# Editing a nanobody against a dehydrogenase NAD-binding domain

The starting design is a 115-residue nanobody that lies across a mostly helical patch of its target, an aspartate/homoserine dehydrogenase NAD-binding domain-containing protein from Gammaproteobacteria. Every structure and binding effect described here is computed, and none has been measured.

Target sequence: MADDTVNGDIRVALVGLGEIGELFAEMLLEQTQVKNAPVKIVAVADRHLDSPIALGFAQNNIPVFEDALDLVDLGDKVDIIFNLTENPSVDVSMNLRLMKNKNRHTVIVPVMVAKLLQVFFAD

Starting nanobody: QVQLVESGGGLVQAGGSLRLSCAASGFLEFNNVMAWYRQAPGKEREWVAAITKTGGETKYADSVKGRFTISRDNAKNTVYLQMNSLKPEDTAVYYCYVFDIRRYWGQGTQVTVSA

This is the structural model for those sequences.
Amino acid sequence: MADDTVNGDIRVALVGLGEIGELFAEMLLEQTQVKNAPVKIVAVADRHLDSPIALGFAQNNIPVFEDALDLVDLGDKVDIIFNLTENPSVDVSMNLRLMKNKNRHTVIVPVMVAKLLQVFFAD
Amino acid sequence: QVQLVESGGGLVQAGGSLRLSCAASGFLEFNNVMAWYRQAPGKEREWVAAITKTGGETKYADSVKGRFTISRDNAKNTVYLQMNSLKPEDTAVYYCYVFDIRRYWGQGTQVTVSA
């Protein structure tokens, strides 16, 4: 039996609710809402706050920000931030903000890792 | 398995009105969002309106504000689009959309607005 005593759920945030981001979010919601995995989505960032999926997150009490750096500024309350955009400068700016904030806890995950996870969890 | 069935499309004269309905069959597990999109010939599909489940917050595309009203009946899992003051530019296939863990799309219903 694993004796991993992390305080319940792994807290993740998502950057980008485009095509890749929507698919990844659906995968995570299936894991968290249907399969009860100990993961929760605590925030998202996307430039299109009026889209139906952004509204869906907001009405379910998951904050939606326009700026990915606002996710980094949540501090140690976020364990993993997935960059689901195909813009590597987003990775760079988030990592620079982590260093500025002296945050050594939060991990930025580039889009290629998210794509790999989708391959394993497809269907 | 969620299925979305649109109804209420048809031919109407400019200045007229139509009411679209979309019923979701199957189980919806999430505090979902229901929406309408449309696609005119030769154009990309565009968002028209959305409504949240809790609180009934509505959002509209600028092109339809003041003319279209989205509403929903949560007991029936049905979303409506009241379309008033219709213009030929509103001619399109209208698609029902639900975000509930996954994204679901209807088959579409044709709306044609003639002069």

Numbering runs sequentially along each chain, with no antibody scheme. The binder's CDR1 and CDR2 loops meet target L55, Q59 and N60, while its V33, A35, Y37, W47 and Y97 surround target P52. CDR3 reaches across target I53, L29 and Q33 to the acidic pair E22 and E26.

Each mutant is built from and compared with the reference, meaning the best design so far. All edits are in the binder.

## R103Y

In CDR3, R103 forms salt bridges with target E22 and E26, plus a backbone hydrogen bond to E26. With tyrosine here, the mutant is a far poorer predicted binder and has no reliable pose. Losing the positive charge that pairs with both glutamates is the likely cause.

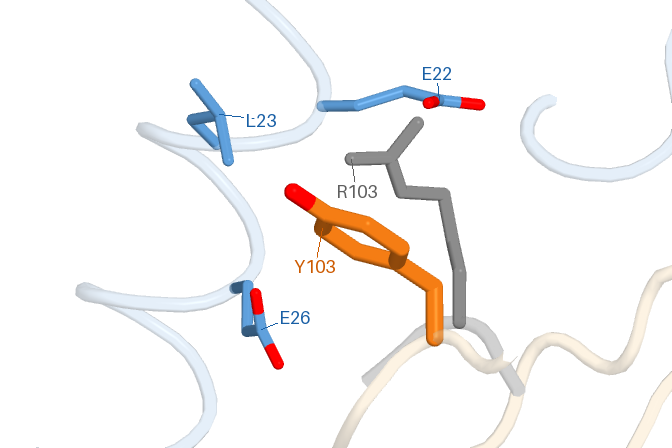
R103Y beside target E22, L23 and E26, with the old side chain gray, the new one orange and target residues blue. Here and below, any dashes link polar atoms that lie close in one sampled model; the discussion ignores those that don't recur across predictions.

## F99V

The ring of F99, also in CDR3, rests against target L29, I53 and G56. The predicted effect of valine is negative. It touches only target P52 and I53, and is probably too short to span the hydrophobic surface between the two helices.

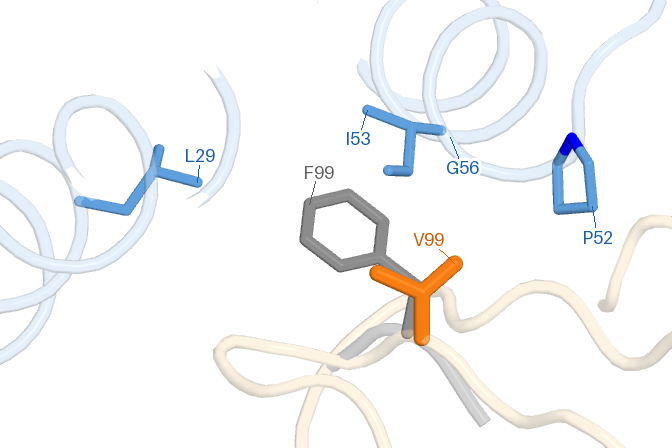
F99V with target L29, P52, I53 and G56.

## Y97G and F99L

This mutant replaces two CDR3 rings: Y97, which lies against target P52, and F99, which covers target L29, I53 and G56. It is far inferior by the score, and no dependable pose emerges. Glycine and leucine probably leave too little bulk to fill the interface, though their separate effects are unknown.

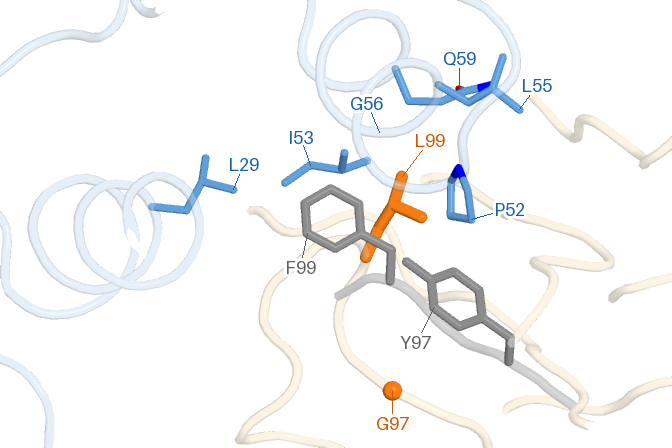
Y97G and F99L near target L29, P52, I53 and G56.

## T54D

T54 in CDR2 makes a backbone hydrogen bond to target Q59. Swapping in aspartate leaves predicted binding essentially unchanged, so the starting design remains the reference. D54 holds no persistent target contact, which suggests that this one bond contributes little.

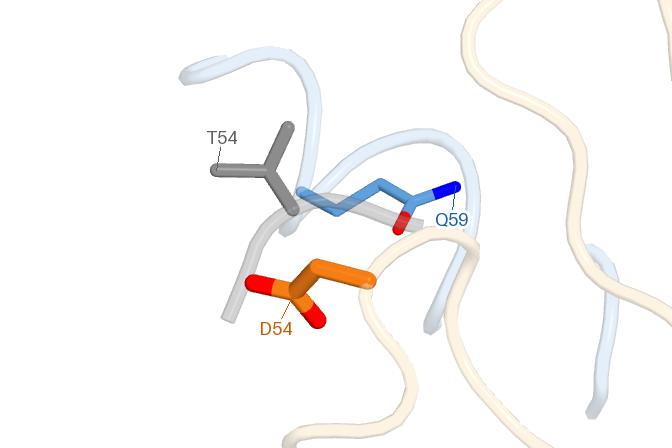
T54D beside target Q59.

## K53S and F99W

K53 in CDR2 bonds to target Q59 through its backbone, and F99 sits on target L29, I53 and G56. Together, serine and tryptophan are predicted to stabilize the complex, and both are carried into a new reference.

S53 keeps the backbone bond and adds a side-chain hydrogen bond to target Q59, as does its neighbor T54. W99 retains the old packing and also reaches target F57. Meanwhile, binder F30 leaves target Q33 and N60, and binder R103 loses its backbone bond to target E26. Broader ring packing and extra hydrogen bonds could each explain the gain, so neither edit gets sole credit.

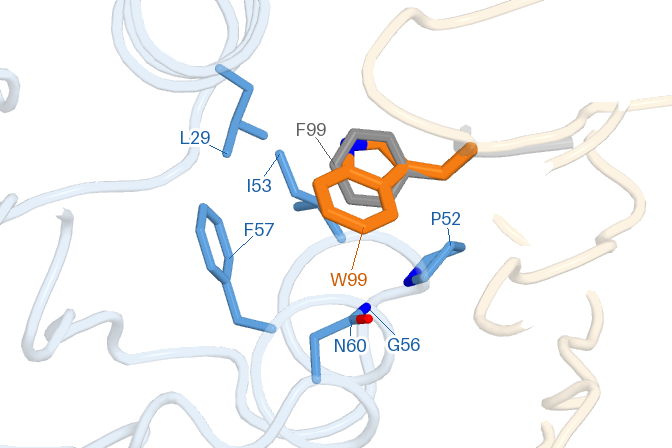
F99W with target L29, I53, G56 and F57.

## W99Y

W99 now contacts target L29, I53, G56 and F57. Tyrosine in its place gives a much poorer predicted binder. Y99 keeps only I53 and G56, while binder N31 stops packing against target N60 and binder I101 against target Q33. Being aromatic is apparently not enough: the smaller ring covers less, and its hydroxyl may suit this nonpolar site badly.

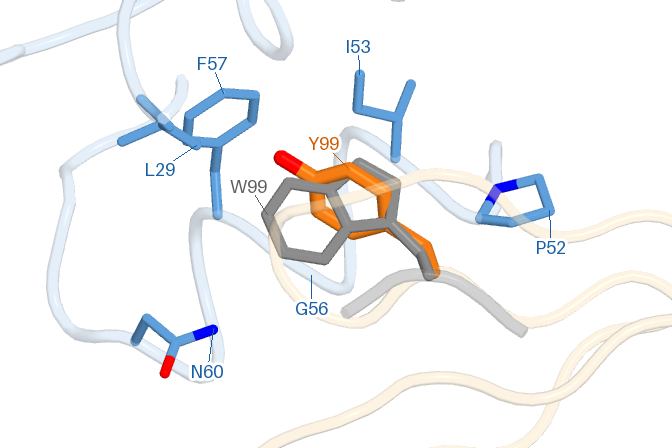
W99Y with target L29, I53, G56 and F57.

## I101N

I101 in CDR3 leans on target L29 and Q33. The asparagine mutant is superior by the score and becomes the reference.

N101 still touches L29 and now hydrogen-bonds to Q33. Binder W99 gains contact with target E26, and binder R103 recovers its backbone bond there. Against that, binder N31 loses its backbone bonds to target Q59 and N60, and binder A50 eases off target P52. An amide probably suits this polar edge because it can pair with the glutamine, which isoleucine cannot do.

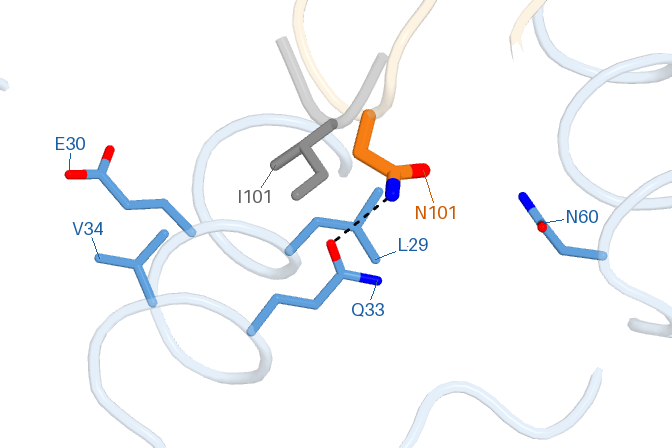
I101N near target L29, Q33 and N60.

## V33I

V33 in CDR1 nestles against target P52 and L55. Isoleucine, one carbon larger, is predicted to destabilize the complex. It keeps both contacts and adds target G56, but binder N32 loses its backbone bond to target Q59. The added bulk may nudge the loop out of place, so touching more residues need not mean a better fit.

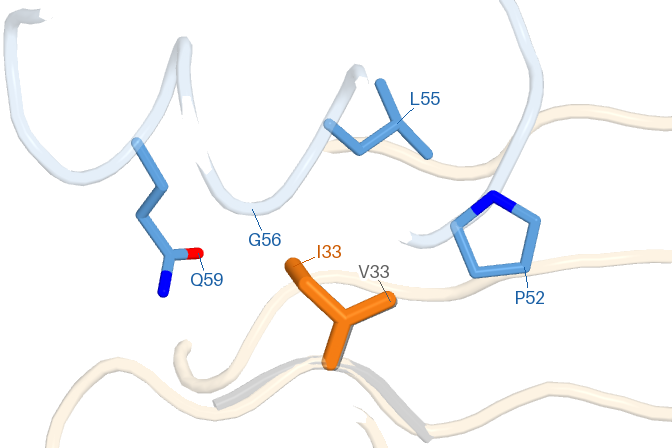
V33I with target P52, L55, G56 and Q59.

## F30P and T54K

By now F30 in CDR1 has no lasting target contact, while T54 bonds to target Q59 through both backbone and side chain. The predicted effect of the two edits is positive, and this mutant takes over as the reference.

P30 also stays clear of the target. K54 keeps the backbone bond and lays its side chain against Q59. Elsewhere, binder K59 gains a salt bridge with target D50, binder T52 meets target L55, and binder W99 reaches target A25. Proline may stiffen CDR1 and lysine may complement the acidic target, but their contributions cannot be separated.

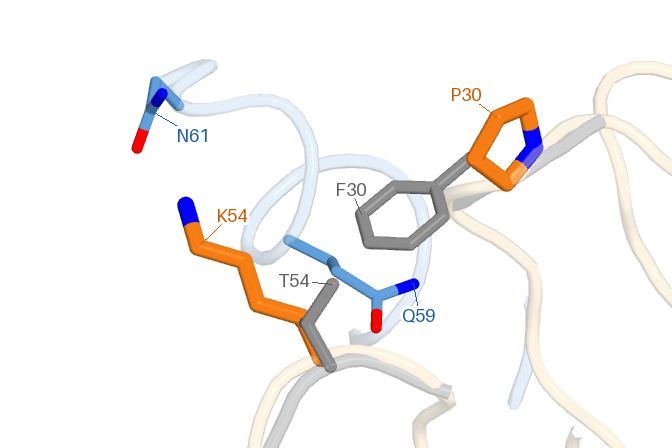
F30P and T54K with target Q59 and N61.

## V33E and Y97R

V33 contacts target P52 and L55. In the current reference, Y97 lies against target P52 and E22 and hydrogen-bonds to the latter. Making both positions charged is predicted to destabilize the complex severely, and the pose becomes uncertain. Burying charges beside proline and leucine probably costs more than any pairing of arginine with E22 could return.

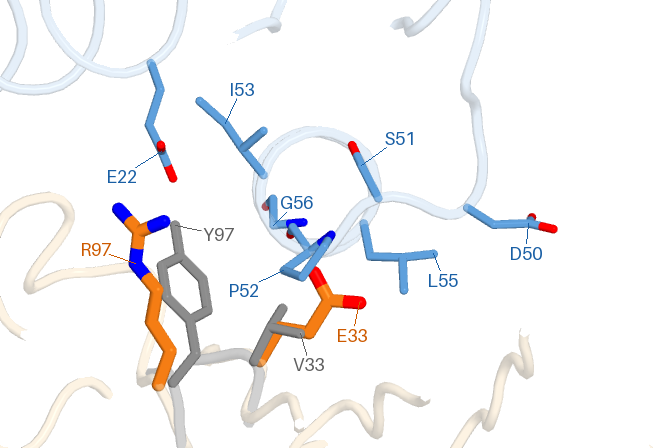
V33E and Y97R, overlaid on the reference's pose, near target E22, P52 and L55.

## V33L and A50T

V33 rests on target P52 and L55, and A50 in CDR2 only grazes those two and target D50. With both enlarged, the mutant is markedly inferior by the score.

L33 touches only P52, while T50 presses on P52 and L55. Binder N31 regains a backbone bond to target Q59, but binder T52 leaves target L55 and binder K59 loses its packing and salt bridge with target D50. Crowding around the proline may displace CDR2.

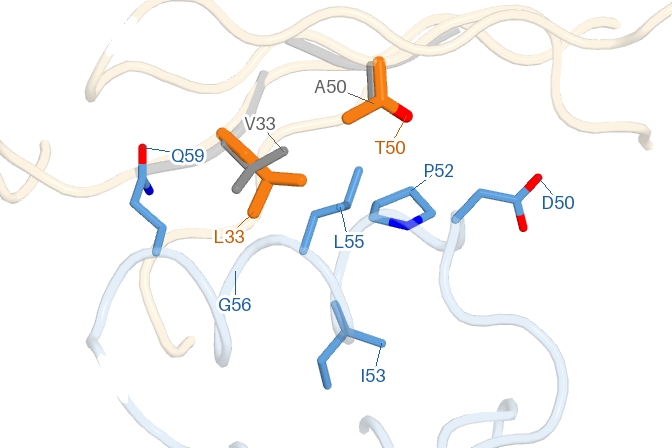
V33L and A50T with target D50, P52 and L55.

## N31S and W99I

N31 in CDR1 touches target Q59 and hydrogen-bonds to target N60, while W99 spans target A25, E26, L29 and I53. The predicted effect of this pair is strongly negative. S31 bonds to both Q59 and N60, but I99 retreats to target P52 and I53, just as valine did. That resemblance points to the lost ring as the main cause, although N31S is not tested alone.

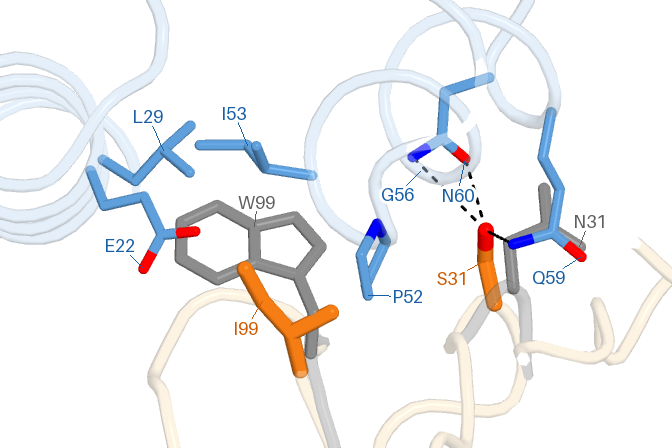
N31S and W99I near target L29, P52, I53, Q59 and N60.

## Y97Q

Y97 bridges target E22 and P52, with a hydrogen bond to the glutamate. Glutamine here makes a far poorer predicted binder. Q97 merely brushes P52, and binder W99 and R103 lose touch with target A25 and L23, respectively. This single edit suggests that the tyrosine both grips the target and supports the rest of CDR3.

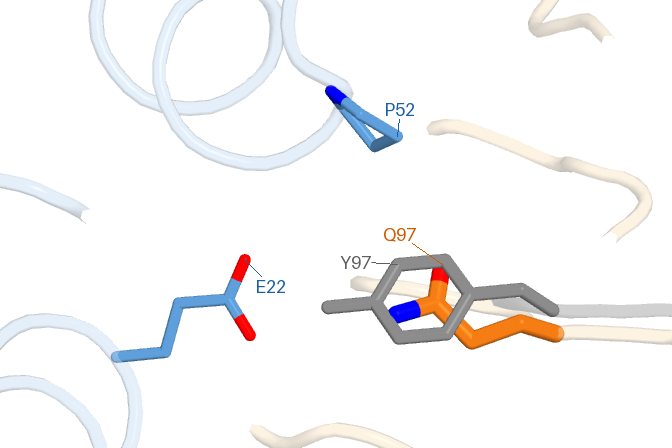
Y97Q with target E22 and P52.

## N32Q and Y97S

N32 in CDR1 makes a backbone bond to target Q59, and Y97 contacts target E22 and P52. This mutant ranks far below the reference by the score and cannot be placed on the target with confidence. Serine has a hydroxyl but lacks tyrosine's reach and flat face. Given Y97Q, that loss could be explanation enough, leaving the effect of N32Q unknown.

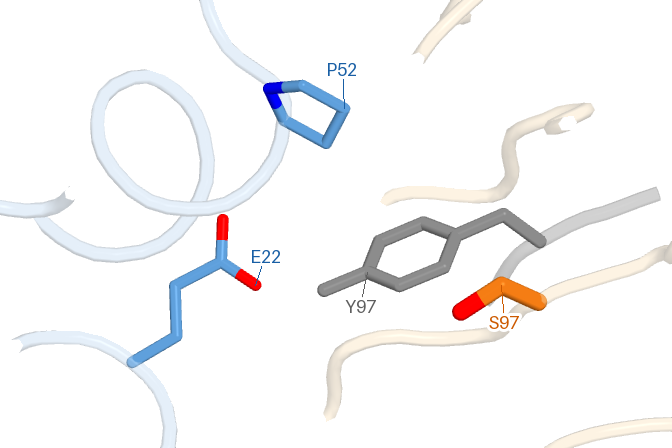
Y97S with target E22 and P52.

## T52S and N101E

Binder T52 in CDR2 contacts target L55, while N101 touches target L29 and hydrogen-bonds to target Q33. The two edits are predicted to destabilize the complex greatly.

S52 only skims target L55 and Q59, and E101 keeps L29 but loses the Q33 bond. Binder A50 and E57 pick up contacts with target P52 and L55, respectively, yet binder K59 loses its salt bridge to target D50. Both the missing methyl group and a negative charge near an acidic helix may contribute.

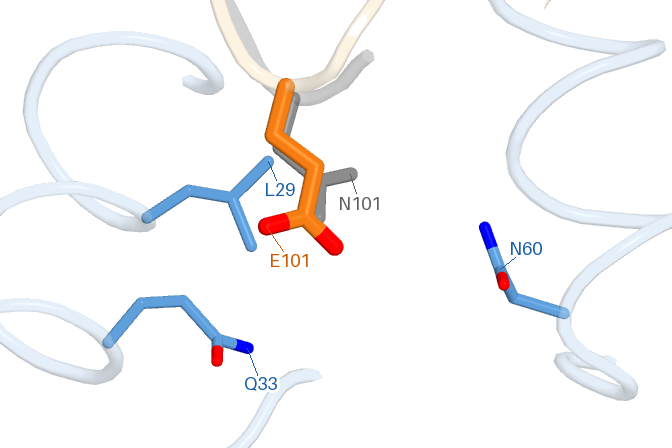
N101E with target L29, Q33 and N60.

## N31Q and V33L

Both edits lengthen CDR1 side chains: N31, which meets target Q59 and N60, and V33, which meets target P52 and L55. The predicted effect is sharply negative, with no trustworthy pose to inspect. Leucine at 33 appears in two heavily penalized mutants, which hints at tight space, but it is never tested alone.

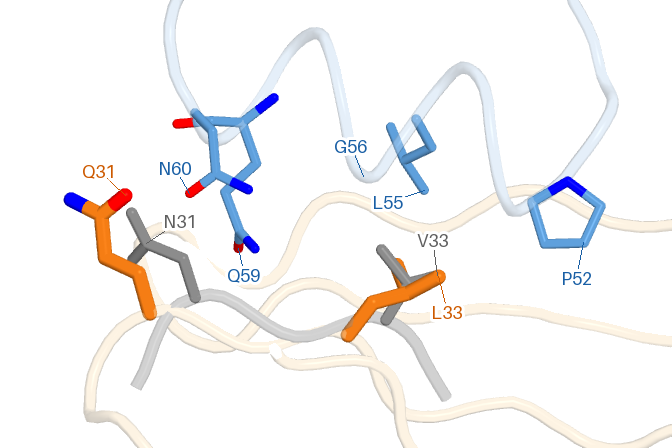
N31Q and V33L near target P52, L55, Q59 and N60.

## V33I and A50T

Isoleucine replaces V33 against target P52 and L55, and threonine replaces the lightly touching A50 nearby. The result is a poorer predicted binder, though the drop is smaller than with V33L and A50T.

I33 extends to target G56 and Q59, and T50 contacts P52 and L55. Binder N31 gains a backbone bond to Q59, but binder N32 again loses its own, and binder K59 leaves L55. The threonine evidently does not rescue the likely crowding from isoleucine.

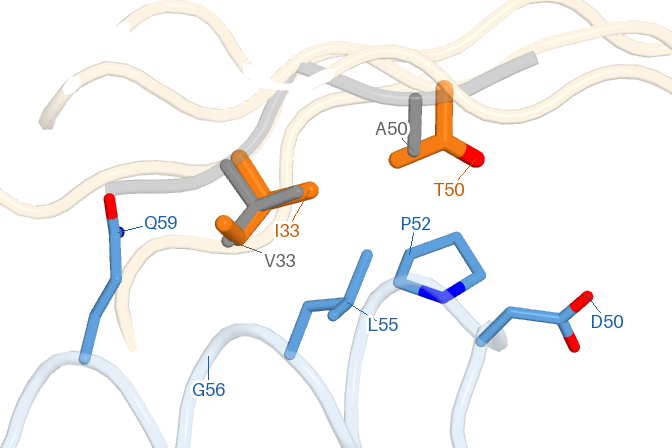
V33I and A50T with target P52, L55, G56 and Q59.

## Y97F and R103Y

Y97 hydrogen-bonds to target E22 and rests on target P52. R103 touches target L23 and forms salt bridges with target E22 and E26. The double mutant is inferior by the score, so the reference stands.

F97 contacts target P52 and I53 but loses E22. Y103 bonds to the backbone of E22 and packs against target E22, E26, L29 and I53, without salt bridges. Binder W99 loses target A25 and E26, and binder E44 comes close to the like-charged target E19. The new packing probably repays only part of the lost polar contacts. The penalty is milder than for R103Y alone, but the references differ, so Y97F cannot be credited.

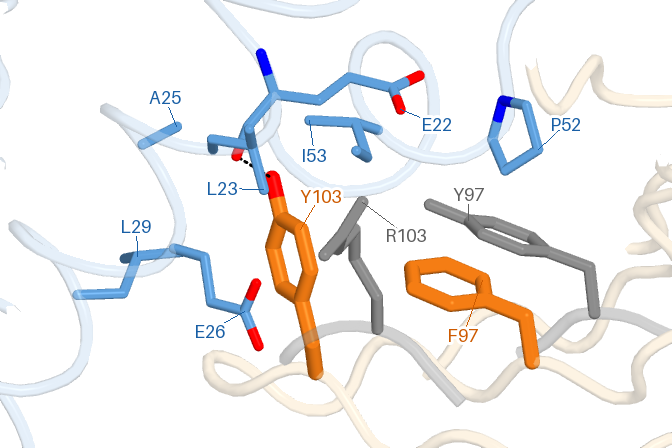
Y97F and R103Y near target E22, E26, L29, P52 and I53.

## The final design

The best design overall is the reference reached with F30P and T54K, which also carries K53S, F99W and I101N. It is a far better predicted binder than the start, and its interface is modelled with confidence.

Final nanobody: QVQLVESGGGLVQAGGSLRLSCAASGFLEPNNVMAWYRQAPGKEREWVAAITSKGGETKYADSVKGRFTISRDNAKNTVYLQMNSLKPEDTAVYYCYVWDNRRYWGQGTQVTVSA

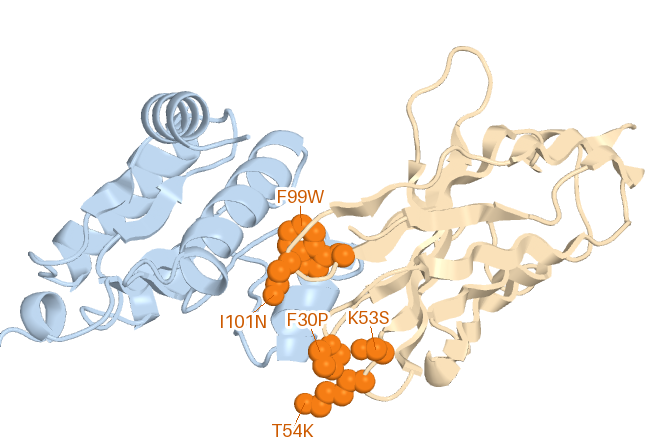
The final complex, with the target pale blue, the binder pale orange and side chains that differ from the start as orange spheres.

## What this target wants from a binder

The predictions favor an interface built around CDR3. At binder position 99, tryptophan covers target A25, E26, L29 and I53, and every mutant that shrinks this side chain fares worse. At 97, tyrosine supplies both a ring for target P52 and a hydroxyl for target E22. Arginine at 103 pairs with target E22 and E26, and a neutral amide at 101 bonds to target Q33.

Around target P52 and L55, the predictions favor a compact fit, with the binder's V33, A50 and T52 retained and its framework Y37 and W47 enclosing the proline. At the rim, binder N32, S53 and K54 hydrogen-bond to target Q59, binder N31 bonds to target N60, and binder K59 pairs with target D50. Position 54 appears relatively tolerant.

The changes to avoid, by these predictions, are removing the ring at 97, shrinking 99, giving up the positive charge at 103 and enlarging 33. Charges against the P52 patch and an acidic residue at 101 also look unfavorable, though that evidence comes only from paired edits.